Minibinder mutations against a YbjN domain-containing protein

The target is a YbjN domain-containing protein from Sphingopyxis, and the binder is a 91-residue minibinder made largely of helices. All the structures here are computed, and each change in binding is a prediction, not a measurement.

Target sequence: MRKMAGYCAAGLALALASPASAELIDARSPKTIAALIESQGWQAEIDTPAGEPPFIKARRNGELFVAAFMNCTDGKNCKTLQFFFGFTDAKQVPLEKINEWNRDKRFARAYRDEEGDPVLAMDVDLDFRGLPRENVGELLNTWTGLMDSYRVFVRGE

Starting binder sequence: MKEFTEEELEFKVYSRAIFSYGKEGAQIAKNPEKLDKKLRSFSIEVLEDTIKRLERYIEFLKKRENPNEKKIKNAEIILKRAKEVLEEKKQ

Backbone model:
């Protein structure tokens, strides 16, 4: 009577692997975005003006930026975010320099707003089911790195 | 040059929130029907708060070193319409 040596079912053990990083982050919950910002070691304060979308005032090592919630229904169930910050008293930054940023850099657009202030903004589309938590965390890191670059760029370094 | 203060950020956020719609950021002040629909969707209490914020925003714009007259005029148009809608809701 021949018995075949059974192979260990080692390949079947992978079917029970936990789906790490399955959490999706969208823009419907300002608390969720604020908690993600805080998990980076930064500060986040949610502001919810009546009749308008919420926004987050964030501080990274004392450096202030905003995460604005956009594409909302009645100030809620927002679909997108915009990170932004900028400078006052900077009218000496010419539009050609701003265009140089947009030609050479990725992810964030630079412009002088209607008051002539140089602004950096990065939009993130979180519509439908949003993005994995690690993706949104990386977008925050990308944003703050671009803030550092923009400070140097605007000051003429 | 100086990075934006909290007040400056709040009003630049407010400018984006009150004046645009859609993912393309279309100008609501150029669409009277969408502006009216938005304002009429507000309760009396929210509309009163909106009027107060618009008045604060206009004052902020006027106090800037070089006031943007076009932006001030557009904010005043929205404020006037908001006051008219509020008056209609109170009747």
């Amino acid at each position: 009577m021949r018995k075949m040596a059974g192979y260990c079912a080692a390949g079947l053990a992978l079917a029970l692997a936990s789906p790490a990083s399955a959490e999706l982050i969208d823009a419907r919950s300002p608390k969720t975005i604020a908690a993600l910002i805080e998990s980076q070691g930064w500060q986040a304060e949610i502001d919810t003006p009546a009749g308008e979308p919420p926004f987050i005032k964030a501080r990274r090592n004392g450096e202030l930026f905003v995460a604005a919630f956009m594409n909302c229904t009645d100030g809620k169930n927002c679909k997108t975010l915009q990170f932004f910050f900028g400078f006052t008293d900077a009218k000496q930054v010419p539009l050609e320099k701003i265009n140089e940023w947009n030609r050479d850099k990725r992810f964030a657009r630079a412009y002088r707003d209607e008051e002539g202030d140089p602004v950096l903004a990065m939009d993130v589309d979180l519509d439908f089911r949003g993005l994995p938590r690690e993706n949104v965390g990386e977008l925050l890191n990308t944003w703050t790195g671009l803030m550092d670059s923009y400070r140097v760029f605007v000051r003429g370094e | 040059m100086k990075e934006f203060t909290e007040e400056e950020l709040e009003f630049k956020v407010y400018s984006r929130a009150i004046f645009s719609y859609g993912k393309e950021g279309a100008q609501i002040a150029k669409n009277p029907e969408k502006l009216d629909k938005k304002l009429r969707s507000f309760s009396i209490e929210v509309l009163e708060d909106t009027i107060k914020r618009l008045e604060r925003y206009i004052e902020f714009l006027k106090k800037r070193e070089n006031p943007n007259e076009k932006k001030i005029k557009n904010a005043e148009i929205i404020l006037k319409r908001a006051k008219e809608v509020l008056e209609e809701k109170k009747q």

How does the starting design sit? Its first residues run beside a target strand: the backbones of K2 and F4 hydrogen bond with those of T88 and G86. F4's ring packs among F85, F87 and V119, while E3 forms a salt bridge with R151. Helix 1 follows, with L9 and V13 on a greasy patch that includes V66 and F84, and K12 facing the acidic D113, E115 and D117. Helix 4 meets the target loop around P49 and A50. This is the first parent sequence. Each mutant below is compared with the parent of its moment and replaces it only if predicted to be better.

1. Take the mutations T5Q and F42R. T5, in the opening loop, only grazes the target's L64. F42, in a loop before helix 4, packs on the target's G51. Does a long charged side chain do better there than a ring?

Result: The mutant is level with its parent in the prediction, so the parent sequence stays. R42 forms a salt bridge with the target's E52, but binder K38 loses its own bridge to that residue. Perhaps one charge pair simply replaces another. Q5 still only grazes L64.

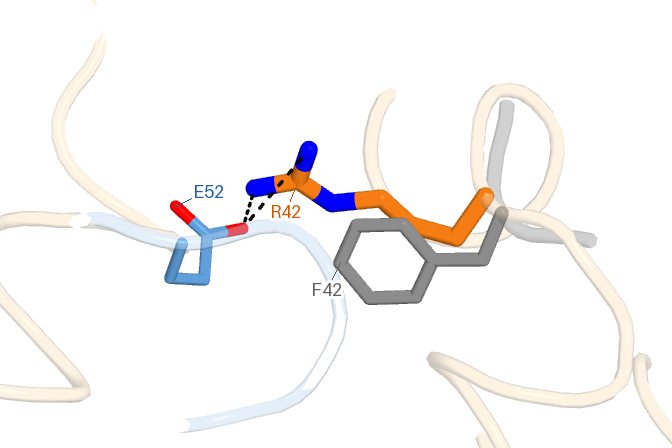
F42R, with the old side chain in gray, the new one in orange and the target's E52 in blue. Only one of the repeated predictions is pictured each time, with dashes for its possible hydrogen bonds; some don't hold up in repeat predictions, and the text doesn't count them.

2. Now combine E3D, L9P and V46Y. E3 packs on F85, F87 and R151 and forms a salt bridge with R151. L9, in helix 1, packs on L64, V66 and F84. V46, in helix 4, packs on A50. Can a shorter acid, a proline and a larger ring hold these places?

Result: This mutant is predicted to destabilize the complex, and the parent stays. D3 keeps the salt bridge but loses the packing, P9 touches only V66, and Y46 still packs on A50. Aspartate and proline are smaller than the residues they replace, so they probably cover less of the target, though the trial cannot divide the blame.

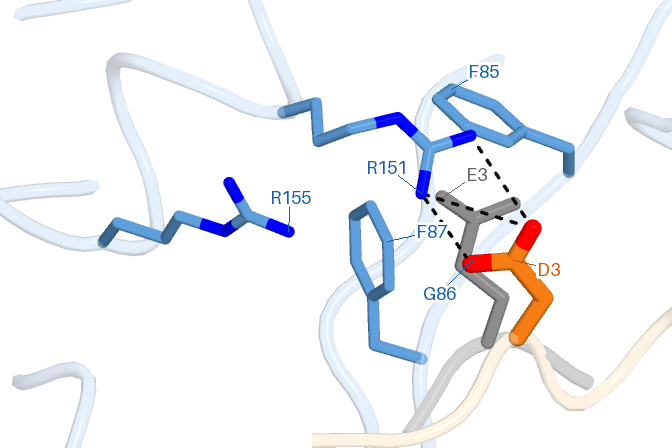
E3D, shown with the target's F85, G86, F87, R151 and R155.

3. Consider M1S, E3Q and E10M. M1 packs on F87, A90 and V154. E3 has the contacts just described. E10, in helix 1, packs on F55 and pairs with K57, although the target's acidic D47 is also close. What happens when two acids become neutral and the first residue becomes small and polar?

Result: Predicted affinity decreases, and the parent stays. S1 hydrogen bonds to R155 and touches A90. Q3 turns to E63 and the backbone of L64, still packing on F87, while M10 keeps only F55. A likely reason is that neutral side chains cannot replace the salt bridges to R151 and K57.

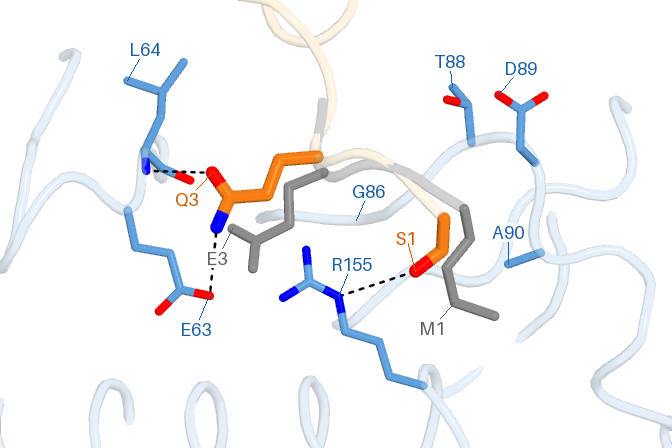
M1S and E3Q, shown with the target's E63, L64, G86, T88, D89, A90 and R155.

4. Next come E24K and R64K. E24, in helix 2, has no steady contact with the target. R64, in a loop, forms a salt bridge with D117. Does exchanging one positive side chain for another matter, and can a residue off the interface matter at all?

Result: The mutant comes out ahead in the prediction and becomes the new parent sequence. Yet K24 still touches nothing, and K64 makes only slight contact with E115. Elsewhere, L9 reaches F65, Y14 packs on P49 and R53 pairs with D47, while E10 loses its bridge to K57. The contacts at the two mutated positions do not explain the gain.

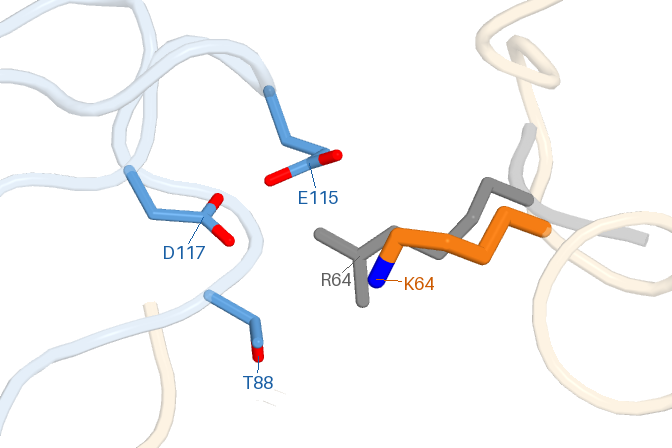
R64K, shown with the target's T88, E115 and D117.

5. Try R16Q with R53I. In the new parent, R16 on helix 1 hydrogen bonds to Q82 and packs on F84. R53 on helix 4 pairs with D47 and packs on P49. Are these long, positive side chains replaceable?

Result: By the score this mutant is inferior, and the parent stays. Q16 makes only slight contact with Q82, and I53 little more with P49. Isoleucine has no charge to offer D47, which may be part of the cost, but the two mutations are not separated.

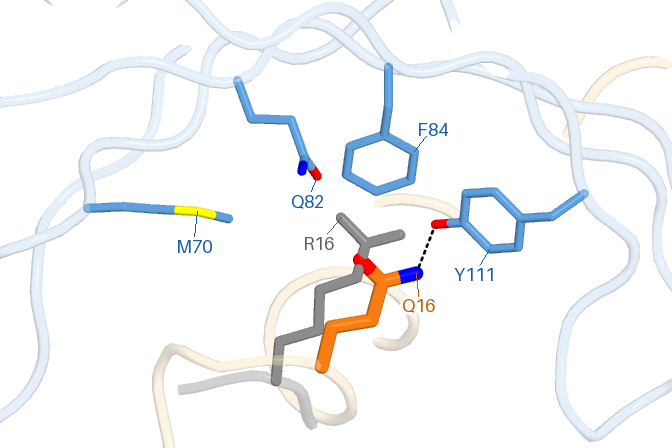
R16Q, shown with the target's M70, Q82, F84 and Y111.

6. What if the greasy contact is made bigger? L9W puts a large ring where L9 packs on L64, F65, V66 and F84. D49L replaces an acid on helix 4 that packs on A50.

Result: The larger side chain does not help: the mutant is predicted to destabilize the complex, and the parent stays. W9 keeps every contact of L9 and adds F85, and L49 still packs on A50. But E3 and F4 lose their packing on F85, and K12 loses F84. The bulk of tryptophan may be crowding its neighbors.

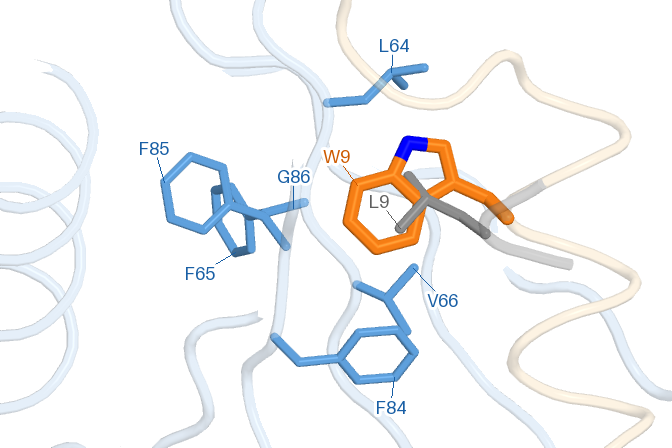
L9W, shown with the target's L64, F65, V66, F84, F85 and G86.

7. Return to the opening loop with E3V and F4M. E3 holds R151 and packs on F85 and F87. F4 packs on a stretch from F84 to T88, plus D117 and V119, and its backbone pairs with that of G86. Will two uncharged, flexible or compact side chains serve as well?

Result: Predicted affinity decreases again, and the parent is kept. V3 packs on E63 and F87, without the salt bridge. M4 keeps the backbone pairing but packs only on G86, F87 and D117. Valine cannot pair with R151 and methionine has no ring, so either change could contribute.

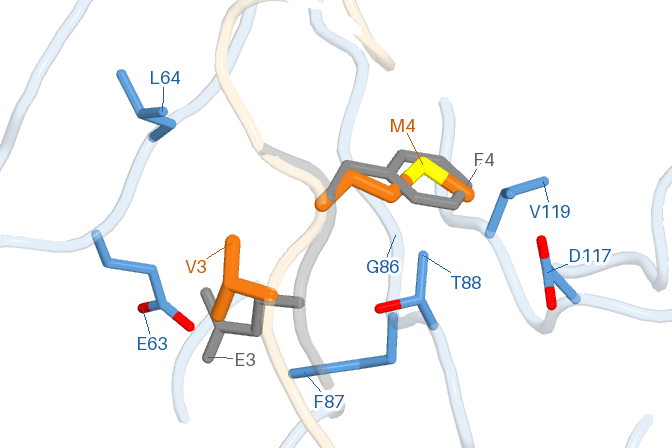
E3V and F4M, shown with the target's E63, L64, G86, F87, T88, D117 and V119.

8. Consider K12H and R53V. K12 packs on F84 and forms salt bridges with D113, E115 and D117. R53 pairs with D47 and packs on P49. How much positive charge does this acidic surface need?

Result: The mutant falls behind its parent in the prediction and is set aside. H12 packs on F84 and D113 and hydrogen bonds to D113, but the three salt bridges are gone. V53 has no steady contact. Histidine is mostly neutral near neutral pH and valine is uncharged, so weaker charge pairing is a plausible cause.

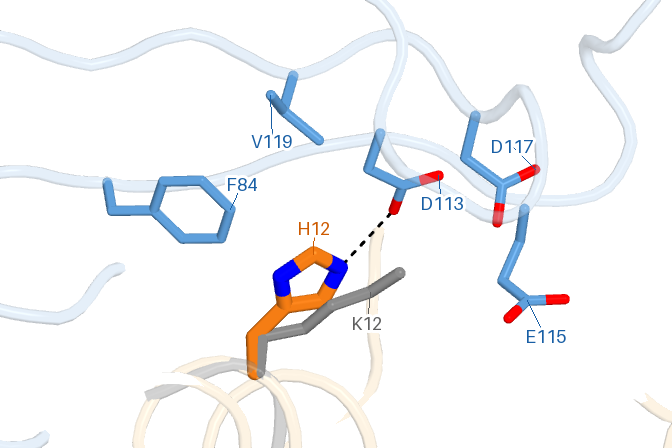
K12H, shown with the target's F84, D113, E115, D117 and V119.

9. Now E3L and R16Y. E3 again offers its salt bridge to R151 and its packing, and R16 its hydrogen bond to Q82 and its packing on F84. Could greasier side chains do more?

Result: They are predicted to do less, and the parent stays. L3 packs on E63, F85 and F87 but cannot form a salt bridge. Y16 has no steady contact with the target. The loss of charge at position 3 may matter, though the change at position 16 is equally suspect.

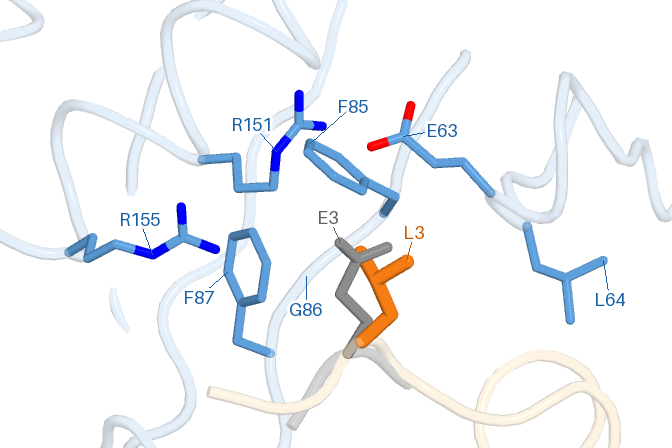
E3L, shown with the target's E63, L64, F85, G86, F87, R151 and R155.

10. Suppose the ring at position 4 gains a hydroxyl, F4Y, while E6W puts a large ring on helix 1. F4 has its broad packing and backbone pairing, and E6 packs on K57 and L64 and forms a salt bridge with R59.

Result: No clear difference is predicted, so the parent sequence remains. Y4 keeps all of F4's contacts and adds a hydrogen bond to D117. W6 packs on K57, A58, R59 and L64 but gives up the salt bridge. These gains and losses may roughly cancel.

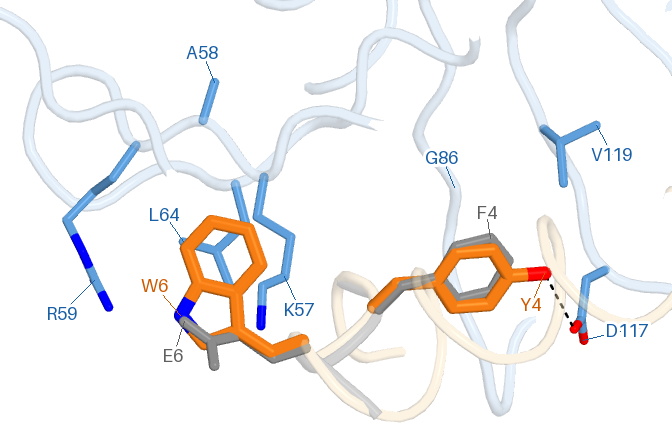
F4Y and E6W, shown with the target's K57, A58, R59, L64, G86, D117 and V119.

11. What about F4L, L9F and R16F together? F4 and L9 carry most of the greasy packing at this end of the binder, and R16 hydrogen bonds to Q82 and packs on F84.

Result: The mutant is far inferior by the score, and the parent stays. L4 packs only on G86, F87 and T88 and loses the backbone pairing with G86. F9 keeps L9's contacts and adds F85, while F16 touches nothing steadily. Leucine lacks the ring of phenylalanine, which may explain the thinner packing at position 4, but three mutations share this large loss.

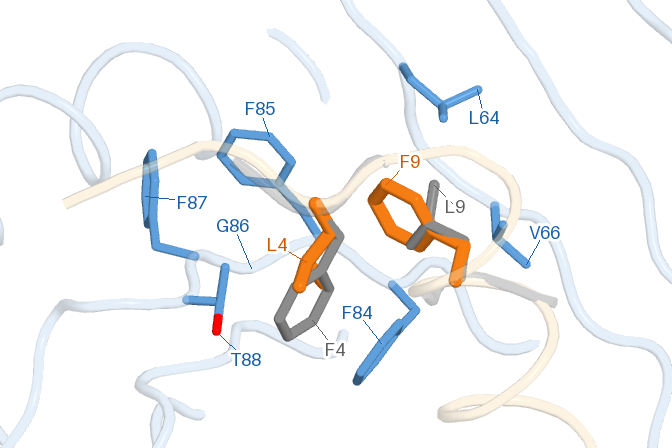
F4L and L9F, shown with the target's L64, V66, F84, F85, G86, F87 and T88.

12. Take M1N, E6Q and Y21G. M1 packs on F87, A90, V154 and R155. E6 packs on K57 and L64 and pairs with R59. Y21, in a loop, has no steady contact. Can the binder afford to give these up?

Result: Surprisingly, the mutant is superior by the score and becomes the new parent sequence. N1 touches only A90, Q6 keeps its packing but not its salt bridge, and G21 touches nothing. The backbone of I18 gains a hydrogen bond to E52, while K38 loses its bridge there. Fewer contacts and a better score do not fit easily together, so the cause stays open.

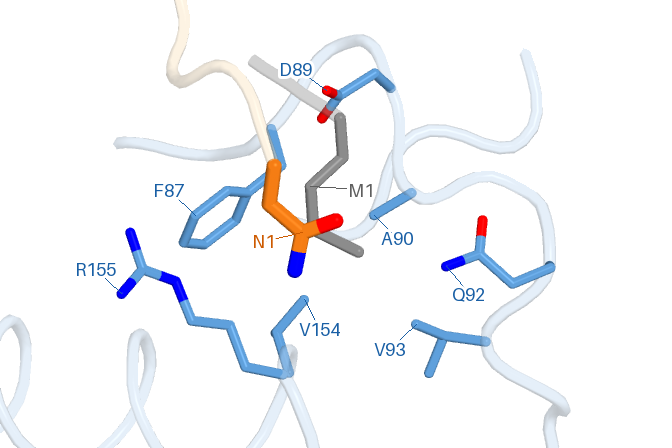
M1N, shown with the target's F87, D89, A90, Q92, V93, V154 and R155.

13. Next, K2G, E3L and K64N. K2's backbone makes hydrogen bonds to T88, E3 holds R151 and packs around it, and K64 now packs on E115 and forms a salt bridge with it. Is the backbone pairing enough without these side chains?

Result: The prediction is strongly unfavorable, and the parent stays. G2 keeps the backbone-to-backbone bond with T88. L3 packs on E63, F85, F87 and R151 but has no salt bridge, and N64 has no steady contact. Leucine's missing charge beside R151 is one likely factor among three mutations.

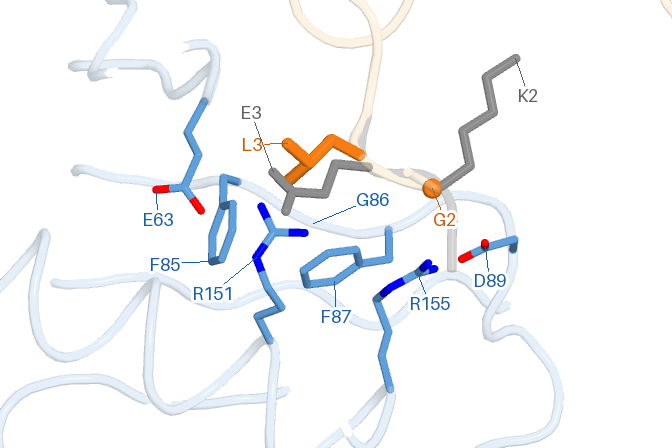
K2G and E3L, shown with the target's E63, F85, G86, F87, D89, R151 and R155.

14. Try E8I and R53F. E8, in helix 1, packs on T88. R53 pairs with D47 and packs on P49. Can a ring on the proline make up for a lost charge?

Result: Predicted affinity decreases sharply, and the parent is retained. I8 only brushes T88. F53 still packs on P49 but has no charge to pair with D47. That loss may contribute, though E8I was changed at the same time.

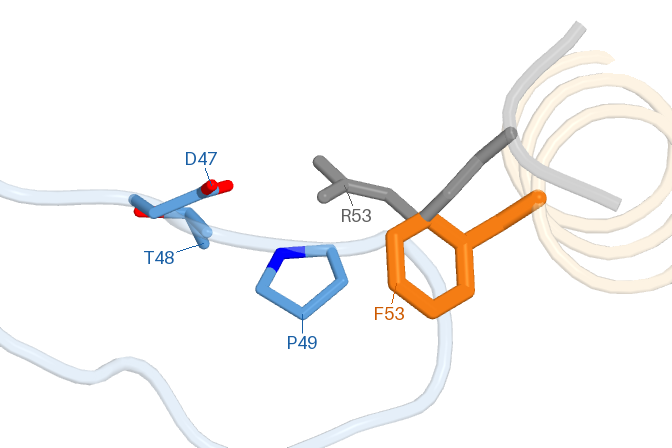
R53F, shown with the target's D47, T48 and P49.

15. Finally, V46E and K64P. V46, on helix 4, makes only slight contact with A50. K64 packs on E115 and forms a salt bridge with it. What does an acid do at the first position, and can the second lose its charge?

Result: The mutant is predicted to stabilize the complex and becomes the parent sequence. E46 packs on A50, and P64 has no steady contact. Binder K71 now forms a salt bridge with E115, so it may cover for the charge lost at position 64.

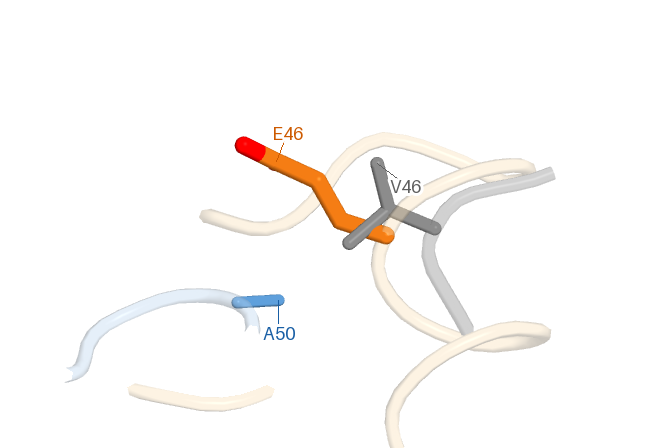
V46E, shown with the target's A50.

This last mutant is the best design overall, and it is predicted to be far better than the starting one. It carries M1N, E6Q, Y21G, E24K, V46E and R64P.

Final binder sequence: NKEFTQEELEFKVYSRAIFSGGKKGAQIAKNPEKLDKKLRSFSIEELEDTIKRLERYIEFLKKPENPNEKKIKNAEIILKRAKEVLEEKKQ

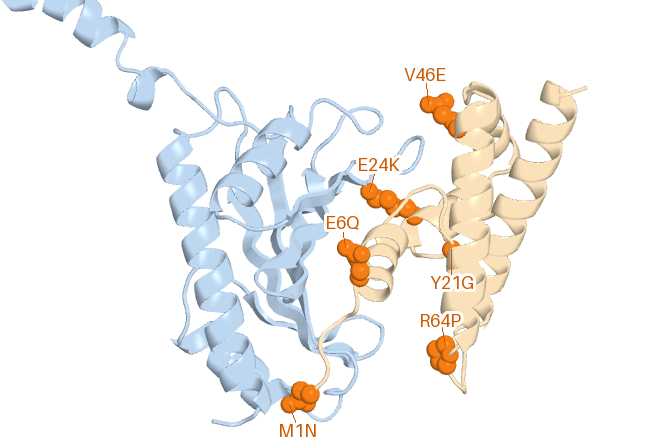
The whole final complex, with the target pale blue, the binder pale orange and the side chains that differ from the start as orange spheres.

What does this target want from a binder? The predictions favor an opening segment whose backbone pairs with the target at G86 and T88. Position 4 should carry an aromatic ring: tyrosine holds level, while methionine and leucine appear only in losing mutants. Position 3 favors glutamate, which both packs and pairs with R151; every replacement there loses, always in company. Position 9 favors leucine on the greasy patch of L64, V66 and F84, and neither proline nor a larger ring comes out ahead.

Positive charge suits position 12, facing D113, E115 and D117, and position 53, facing D47. Arginine also seems the safer choice at position 16, near Q82. These lessons keep some doubt, because the mutations came in groups. Positions 1, 6 and 64 look more tolerant, since each lost contacts in a mutant that was predicted to improve. The predictions advise against removing charge opposite R151, D47 or the acidic patch, and against assuming that a bigger side chain or a longer list of contacts means tighter binding.